# Side-chain replacements in a nanobody against a sulfotransferase

The target is a sulfotransferase family protein from Oscillatoriales, possibly one domain of it. Its binding site centres on a long loop and the flanking helices, where hydrophobic and charged residues mix.

Target sequence: MKNNKHIAMWSCPRSRSTAMARAFEQLDECMVFDEPLFGAYLVKRGLDQPCEEREVGQYLEINHEKVIQKITGSLPEGVSFSFQKHQSKHALPEFGRNWLKSLNNFFLIRNPKEIILSYHKLYKKKLTMDHIGIEYHYNLFREIELLIGKKTVVIDSIDIVTNPRKVLLFLCSEFQIKFSEKMLTWEVNPKASKLLQIEKSPYSRGWYSNVLGSRGFIDKQQDLDFPEELNPLLEACMPYYNKLSQYRVTFNG

Starting nanobody, 122 residues: EVQLVESGGGLVQPGGSLTLSCAASGSTFSLYIMAWYRQAPGKKRELVAGINSEGSTLYMDSVKGRFTISRDNAKNSVYLQMNSLRAEDTAVYYCAAIKVKEGPGKPRNVYWGQGTLVTVSS

All structures and binding outcomes here come from computation, not measurement. Numbering runs sequentially along each chain and follows no antibody scheme. Each step modifies the working design, the best variant so far.

## Step 1: S56H

Does S56H, in CDR2, outperform the starting design?

Prediction: No, it underperforms. Ser56 hydrogen-bonds to target Glu61 and Lys66, whereas histidine keeps only the Glu61 bond, and binder Ser53 stops resting against target Gln58. The ring probably fits this polar spot less well than a small hydroxyl. Serine stays.

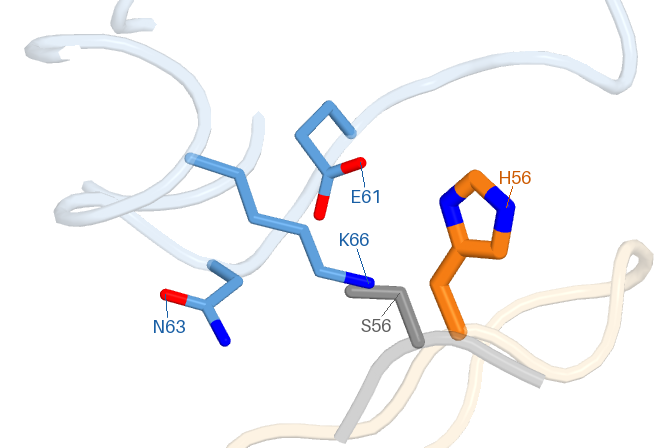
S56H near target Glu61, Asn63 and Lys66, with the old side chain gray, the new one orange and target residues blue. Throughout, dashed lines are the polar contacts of just the one model drawn; a bond that most other predictions lack is treated as absent in the text.

## Step 2: G50R and P107Y

What would you expect from G50R in CDR2 with P107Y in CDR3?

Prediction: Expect much weaker binding. Gly50 only grazes target Ile62, and Pro107 target Lys125, yet the variant cannot be placed reliably on the target. Crowding or an altered loop shape could be responsible, and neither replacement can be singled out. Both are dropped.

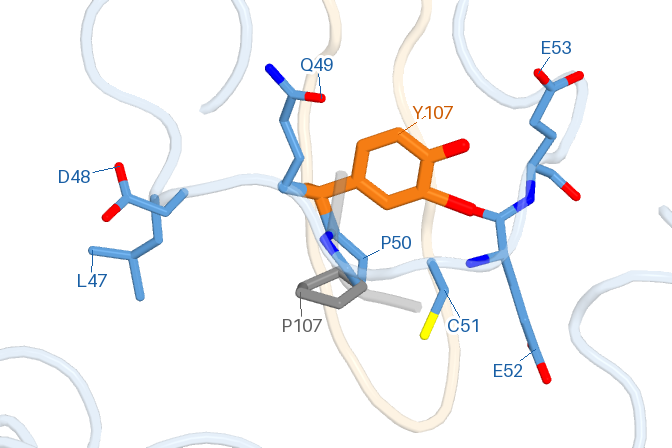
P107Y beside the target stretch from Leu47 to Glu53.

## Step 3: I33M

Does I33M, in CDR1, retain, exceed or fall short of the working design's binding?

Prediction: It falls far short. Ile33 lies against target Leu60 and Ile62, while methionine yields no dependable binding arrangement. A longer, more flexible chain may suit this hydrophobic patch poorly. Isoleucine stays.

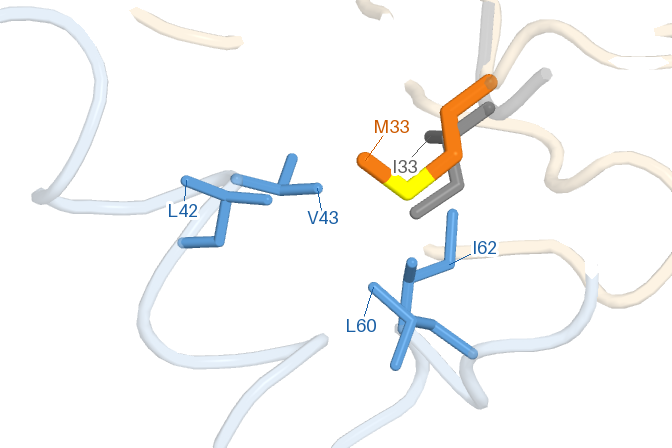
I33M with target Leu42, Val43, Leu60 and Ile62.

## Step 4: E54A

Does E54A, in CDR2, outperform the working design?

Prediction: Yes, and it is carried forward. Glu54 leans on target Gln58 and Tyr59 without a charged partner. Alanine makes no lasting contact here, while binder Pro104 gains one with target Trp207. Removing an unpaired negative charge beside an acidic loop may be the benefit.

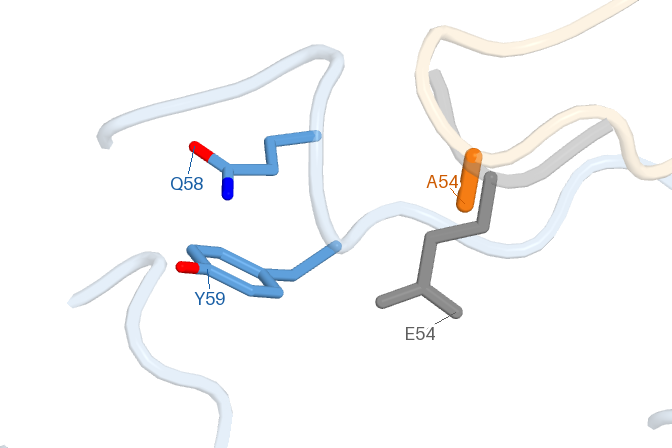
E54A with target Gln58 and Tyr59.

## Step 5: A54G

What would you expect if A54G were applied at the same position?

Prediction: Expect roughly unchanged binding. Alanine has no persistent contact and glycine only brushes target Tyr59, so the methyl group seems to matter little. Alanine stays.

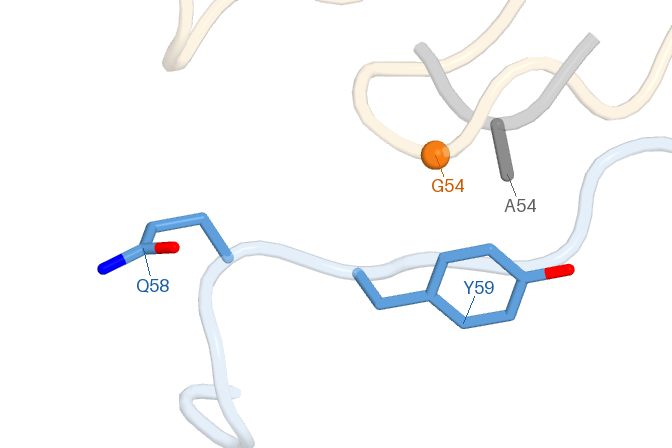
A54G with target Gln58 and Tyr59.

## Step 6: K101Y and R108I

With K101Y and R108I in CDR3, does binding match, exceed or trail the working design's?

Prediction: It roughly matches. Position 101 trades contact with target Glu55 for Tyr203. Ile108 still touches target Leu42, but loses arginine's contact with Leu47 and its hydrogen bonds to the Gln49 and Pro50 backbone. Gains and losses may cancel, or all may be minor. Neither replacement is kept.

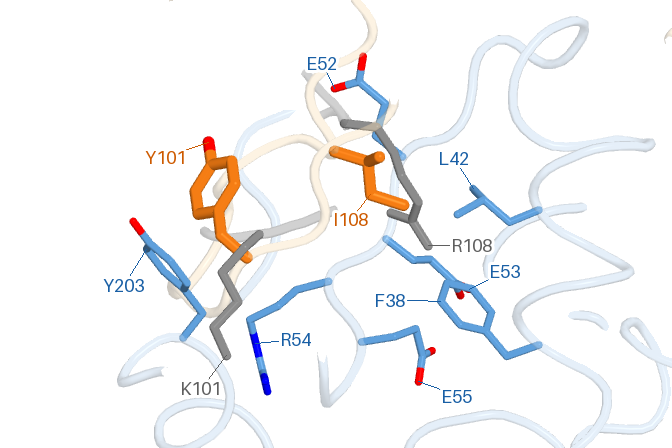
K101Y and R108I with target residues including Leu42, Glu55 and Tyr203.

## Step 7: L58E

Is it correct that L58E, in CDR2, outperforms the working design?

Prediction: Yes, and it joins the working design. Glutamate keeps leucine's contacts with target Ile62 and Asn63, adding a salt bridge to Lys44 and a hydrogen bond to His64. Nearby, binder Asn52 gains a hydrogen bond to target Tyr59, and the backbone of binder Tyr59 gains one to target Lys44, although binder Ser53 loses its bond to target Gln58. This carboxylate probably helps because it has partners.

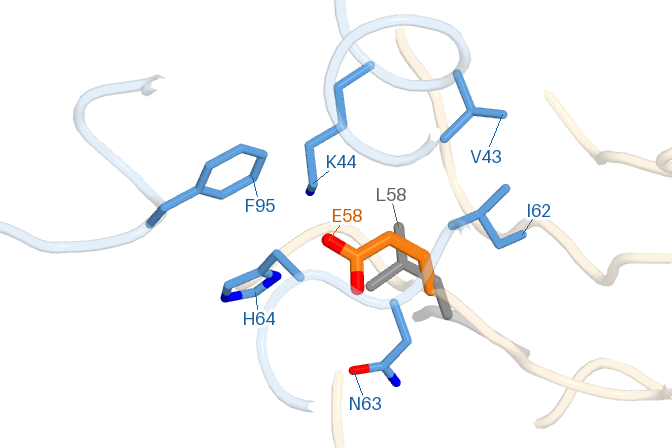
L58E with target residues including Lys44, Ile62, Asn63 and His64.

## Step 8: K99D and G103S

What would you expect from K99D and G103S together in CDR3?

Prediction: Expect stronger binding, so both are carried forward. Position 99 has no stable contact before or after. Gly103 skims target Cys51, Ser204 and Trp207, serine skims only Cys51, and binder Asn52 lets go of target Tyr59. These contacts do not explain the gain, and neither replacement can take sole credit.

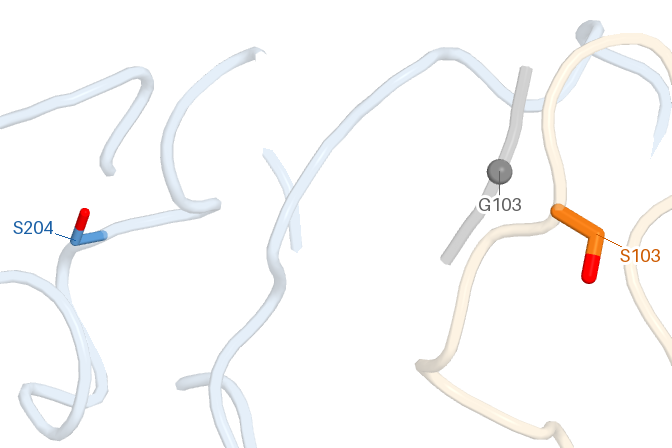
G103S with target Ser204.

## Step 9: E58L

Does E58L, restoring leucine in CDR2, retain, exceed or fall short of the working design's binding?

Prediction: It retains it. The bonds to target Lys44 and His64 disappear, but binder Glu102 gains a salt bridge to target Arg54, and binder Ile98 meets target Leu42. These may compensate, suggesting that glutamate's advantage depends on the rest of the design. Glu58 stays.

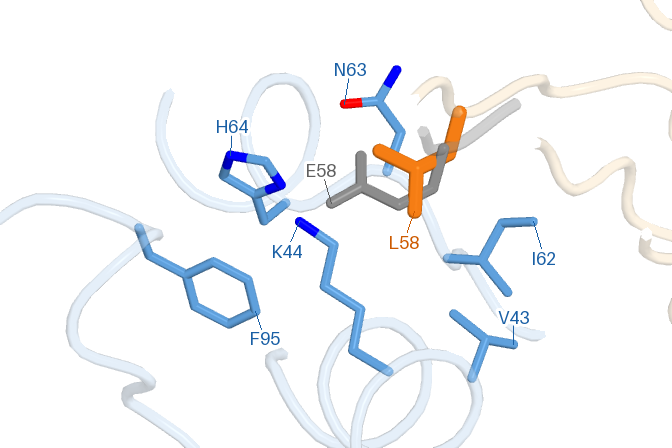
E58L with target residues including Lys44, Ile62, Asn63 and His64.

## Step 10: N52R and E58L

Does the CDR2 pair N52R and E58L outperform the working design?

Prediction: No, it underperforms by a wide margin and is dropped. Asn52 hydrogen-bonds to the backbone of target Leu60 and sits against Ile62, while Glu58 pairs with target Lys44. The variant has no trustworthy placement. Because E58L alone is tolerated, the likely cause is Arg52, perhaps too long for this close approach.

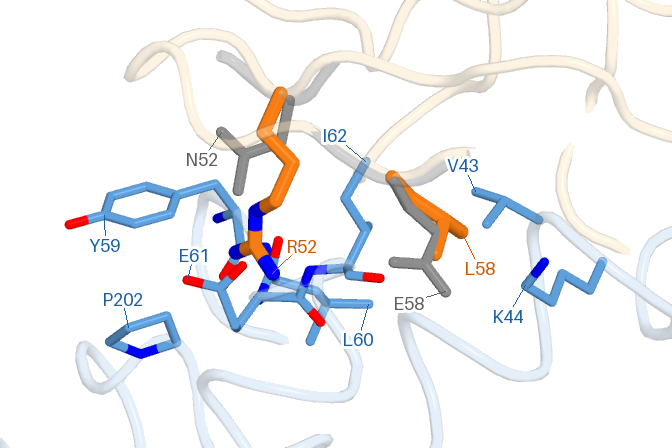
N52R and E58L overlaid on the earlier design's pose, near target Lys44, Leu60 and Ile62.

## Step 11: G105W

What would you expect if G105W were applied to CDR3?

Prediction: Expect little change in binding. Tryptophan preserves glycine's backbone hydrogen bond with target Cys51 and reaches Arg14, Glu52, Tyr119 and Leu122. Binder Arg108 also meets target Cys51. The cost of covering charged groups may offset the added packing. Glycine stays.

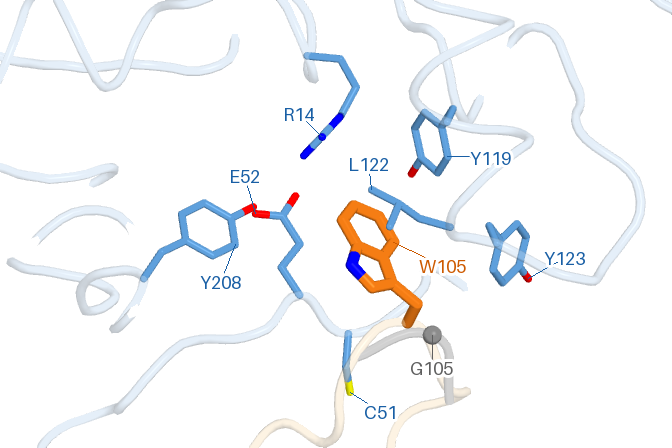
G105W with target residues including Arg14, Cys51, Glu52, Tyr119 and Leu122.

## Step 12: L31P and G105M

With L31P in CDR1 and G105M in CDR3, does binding match, exceed or trail the working design's?

Prediction: It about matches. Neither residue at position 31 engages the target steadily. Met105 loses the backbone bond to target Cys51 and only grazes Leu122, while binder Ser53 regains its bond to target Gln58. The Cys51 bond appears dispensable in this setting. Neither replacement is kept.

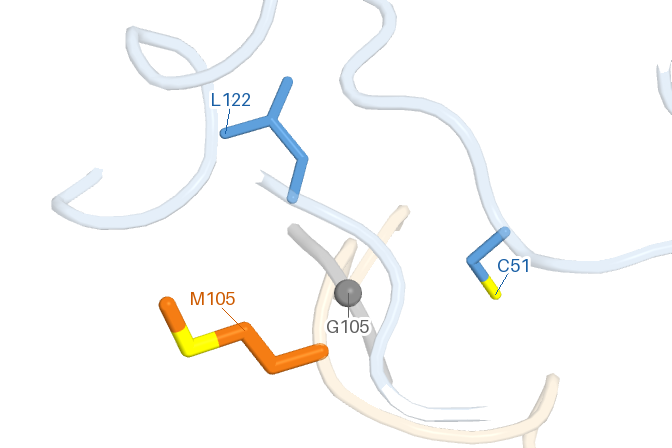
G105M with target Cys51 and Leu122.

## Step 13: I33V

Does I33V, in CDR1, outperform the working design?

Prediction: No, performance is on par. Ile33 now touches target Val43 and Ile62, and valine keeps only Ile62. Both side chains branch close to the backbone, unlike methionine, so compact shape may matter more than reach. Isoleucine stays.

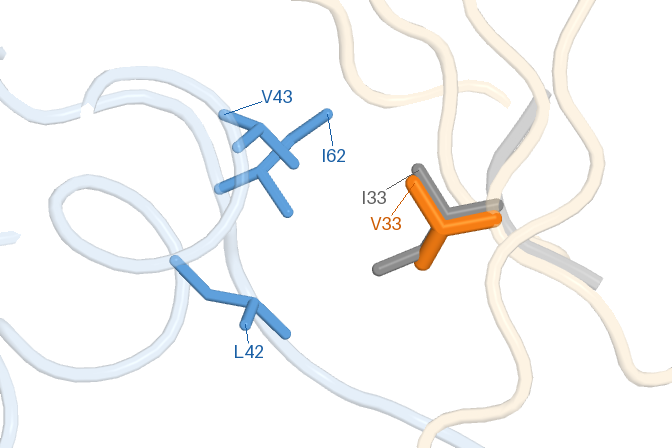
I33V with target Leu42, Val43 and Ile62.

## Step 14: I98V

What would you expect from I98V in CDR3?

Prediction: Expect about the same binding. Both side chains nestle against target Leu47, so isoleucine's extra carbon seems to add little. The working design is unchanged.

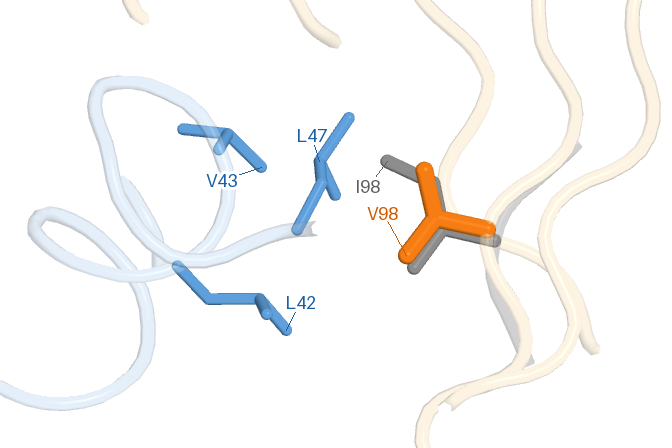
I98V with target Leu42, Val43 and Leu47.

## Step 15: L31N

Does L31N, in CDR1, retain, exceed or fall short of the working design's binding?

Prediction: It retains it. Neither side chain holds a lasting target contact, which probably explains why a polar residue serves as well as a hydrophobic one. Leucine stays.

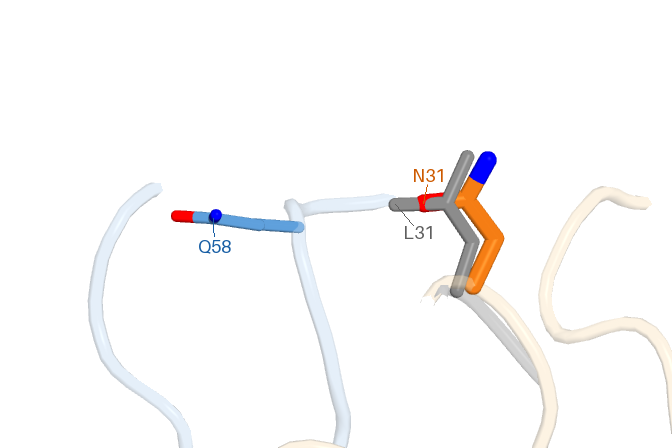
L31N with target Gln58.

## Step 16: S53V and G105W

Does S53V in CDR2 with G105W in CDR3 outperform the working design?

Prediction: No, the two designs are level. Val53 presses against target Tyr59, which serine only brushes. Trp105 keeps the bond to target Cys51 and again reaches Arg14, Glu52, Tyr119 and Leu122. Binder Val100 loses target Leu60, possibly offsetting these additions. Neither replacement is kept.

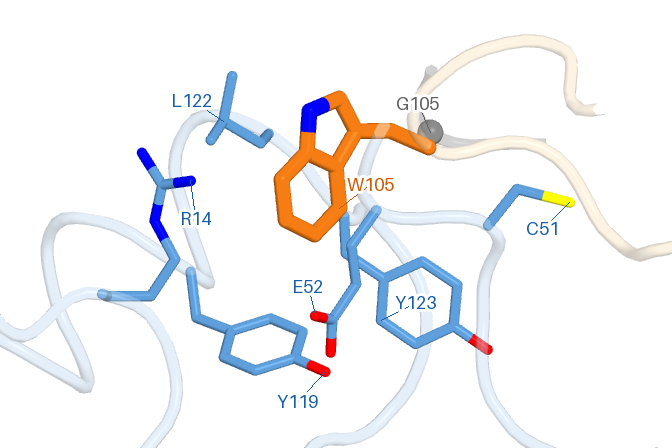
G105W with target Arg14, Cys51, Glu52, Tyr119, Leu122 and Tyr123.

## The resulting design: E54A, L58E, K99D and G103S

The best design overall comes from step 8 and is predicted to bind far better than the start, with a confidently modelled interface.

Final sequence: EVQLVESGGGLVQPGGSLTLSCAASGSTFSLYIMAWYRQAPGKKRELVAGINSAGSTEYMDSVKGRFTISRDNAKNSVYLQMNSLRAEDTAVYYCAAIDVKESPGKPRNVYWGQGTLVTVSS

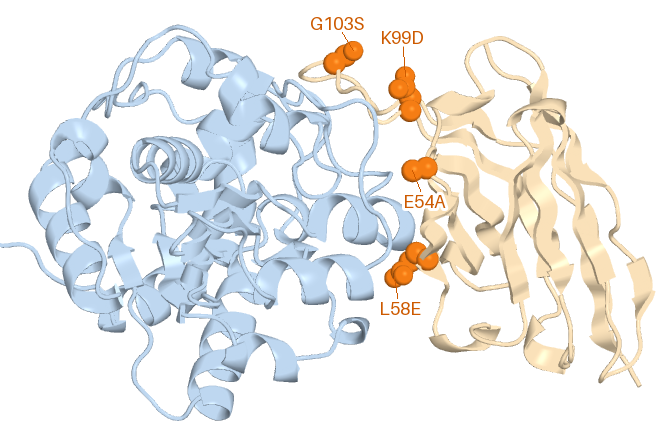
The whole final complex, target pale blue and binder pale orange, with side chains that differ from the start as orange spheres.

## What does this target want from a binder?

The predictions favor compact residues facing target Leu60 and Ile62: branched isoleucine or valine at binder position 33, and asparagine at 52 to bond with the target backbone. They also favor serine at 56 for target Glu61 and Lys66, and a small neutral residue at 54. Glutamate at 58 complements target Lys44 and His64, although leucine does as well once binder Asp99 and Ser103 are present. Those two are favored as a pair, for unclear reasons.

In the model, binder Tyr37, Ile98, Val110 and Trp112 surround target Leu47, and the binder's own Leu47 covers target Val43 and Lys44. This suggests keeping that face hydrophobic, though only position 98 is varied, and it accepts valine.

The predictions disfavor methionine at 33, histidine at 56, glutamate at 54, the G50R and P107Y combination, and probably arginine at 52. Changing position 31 or adding bulk at 105 brings no predicted gain, even when the new side chain touches more of the target.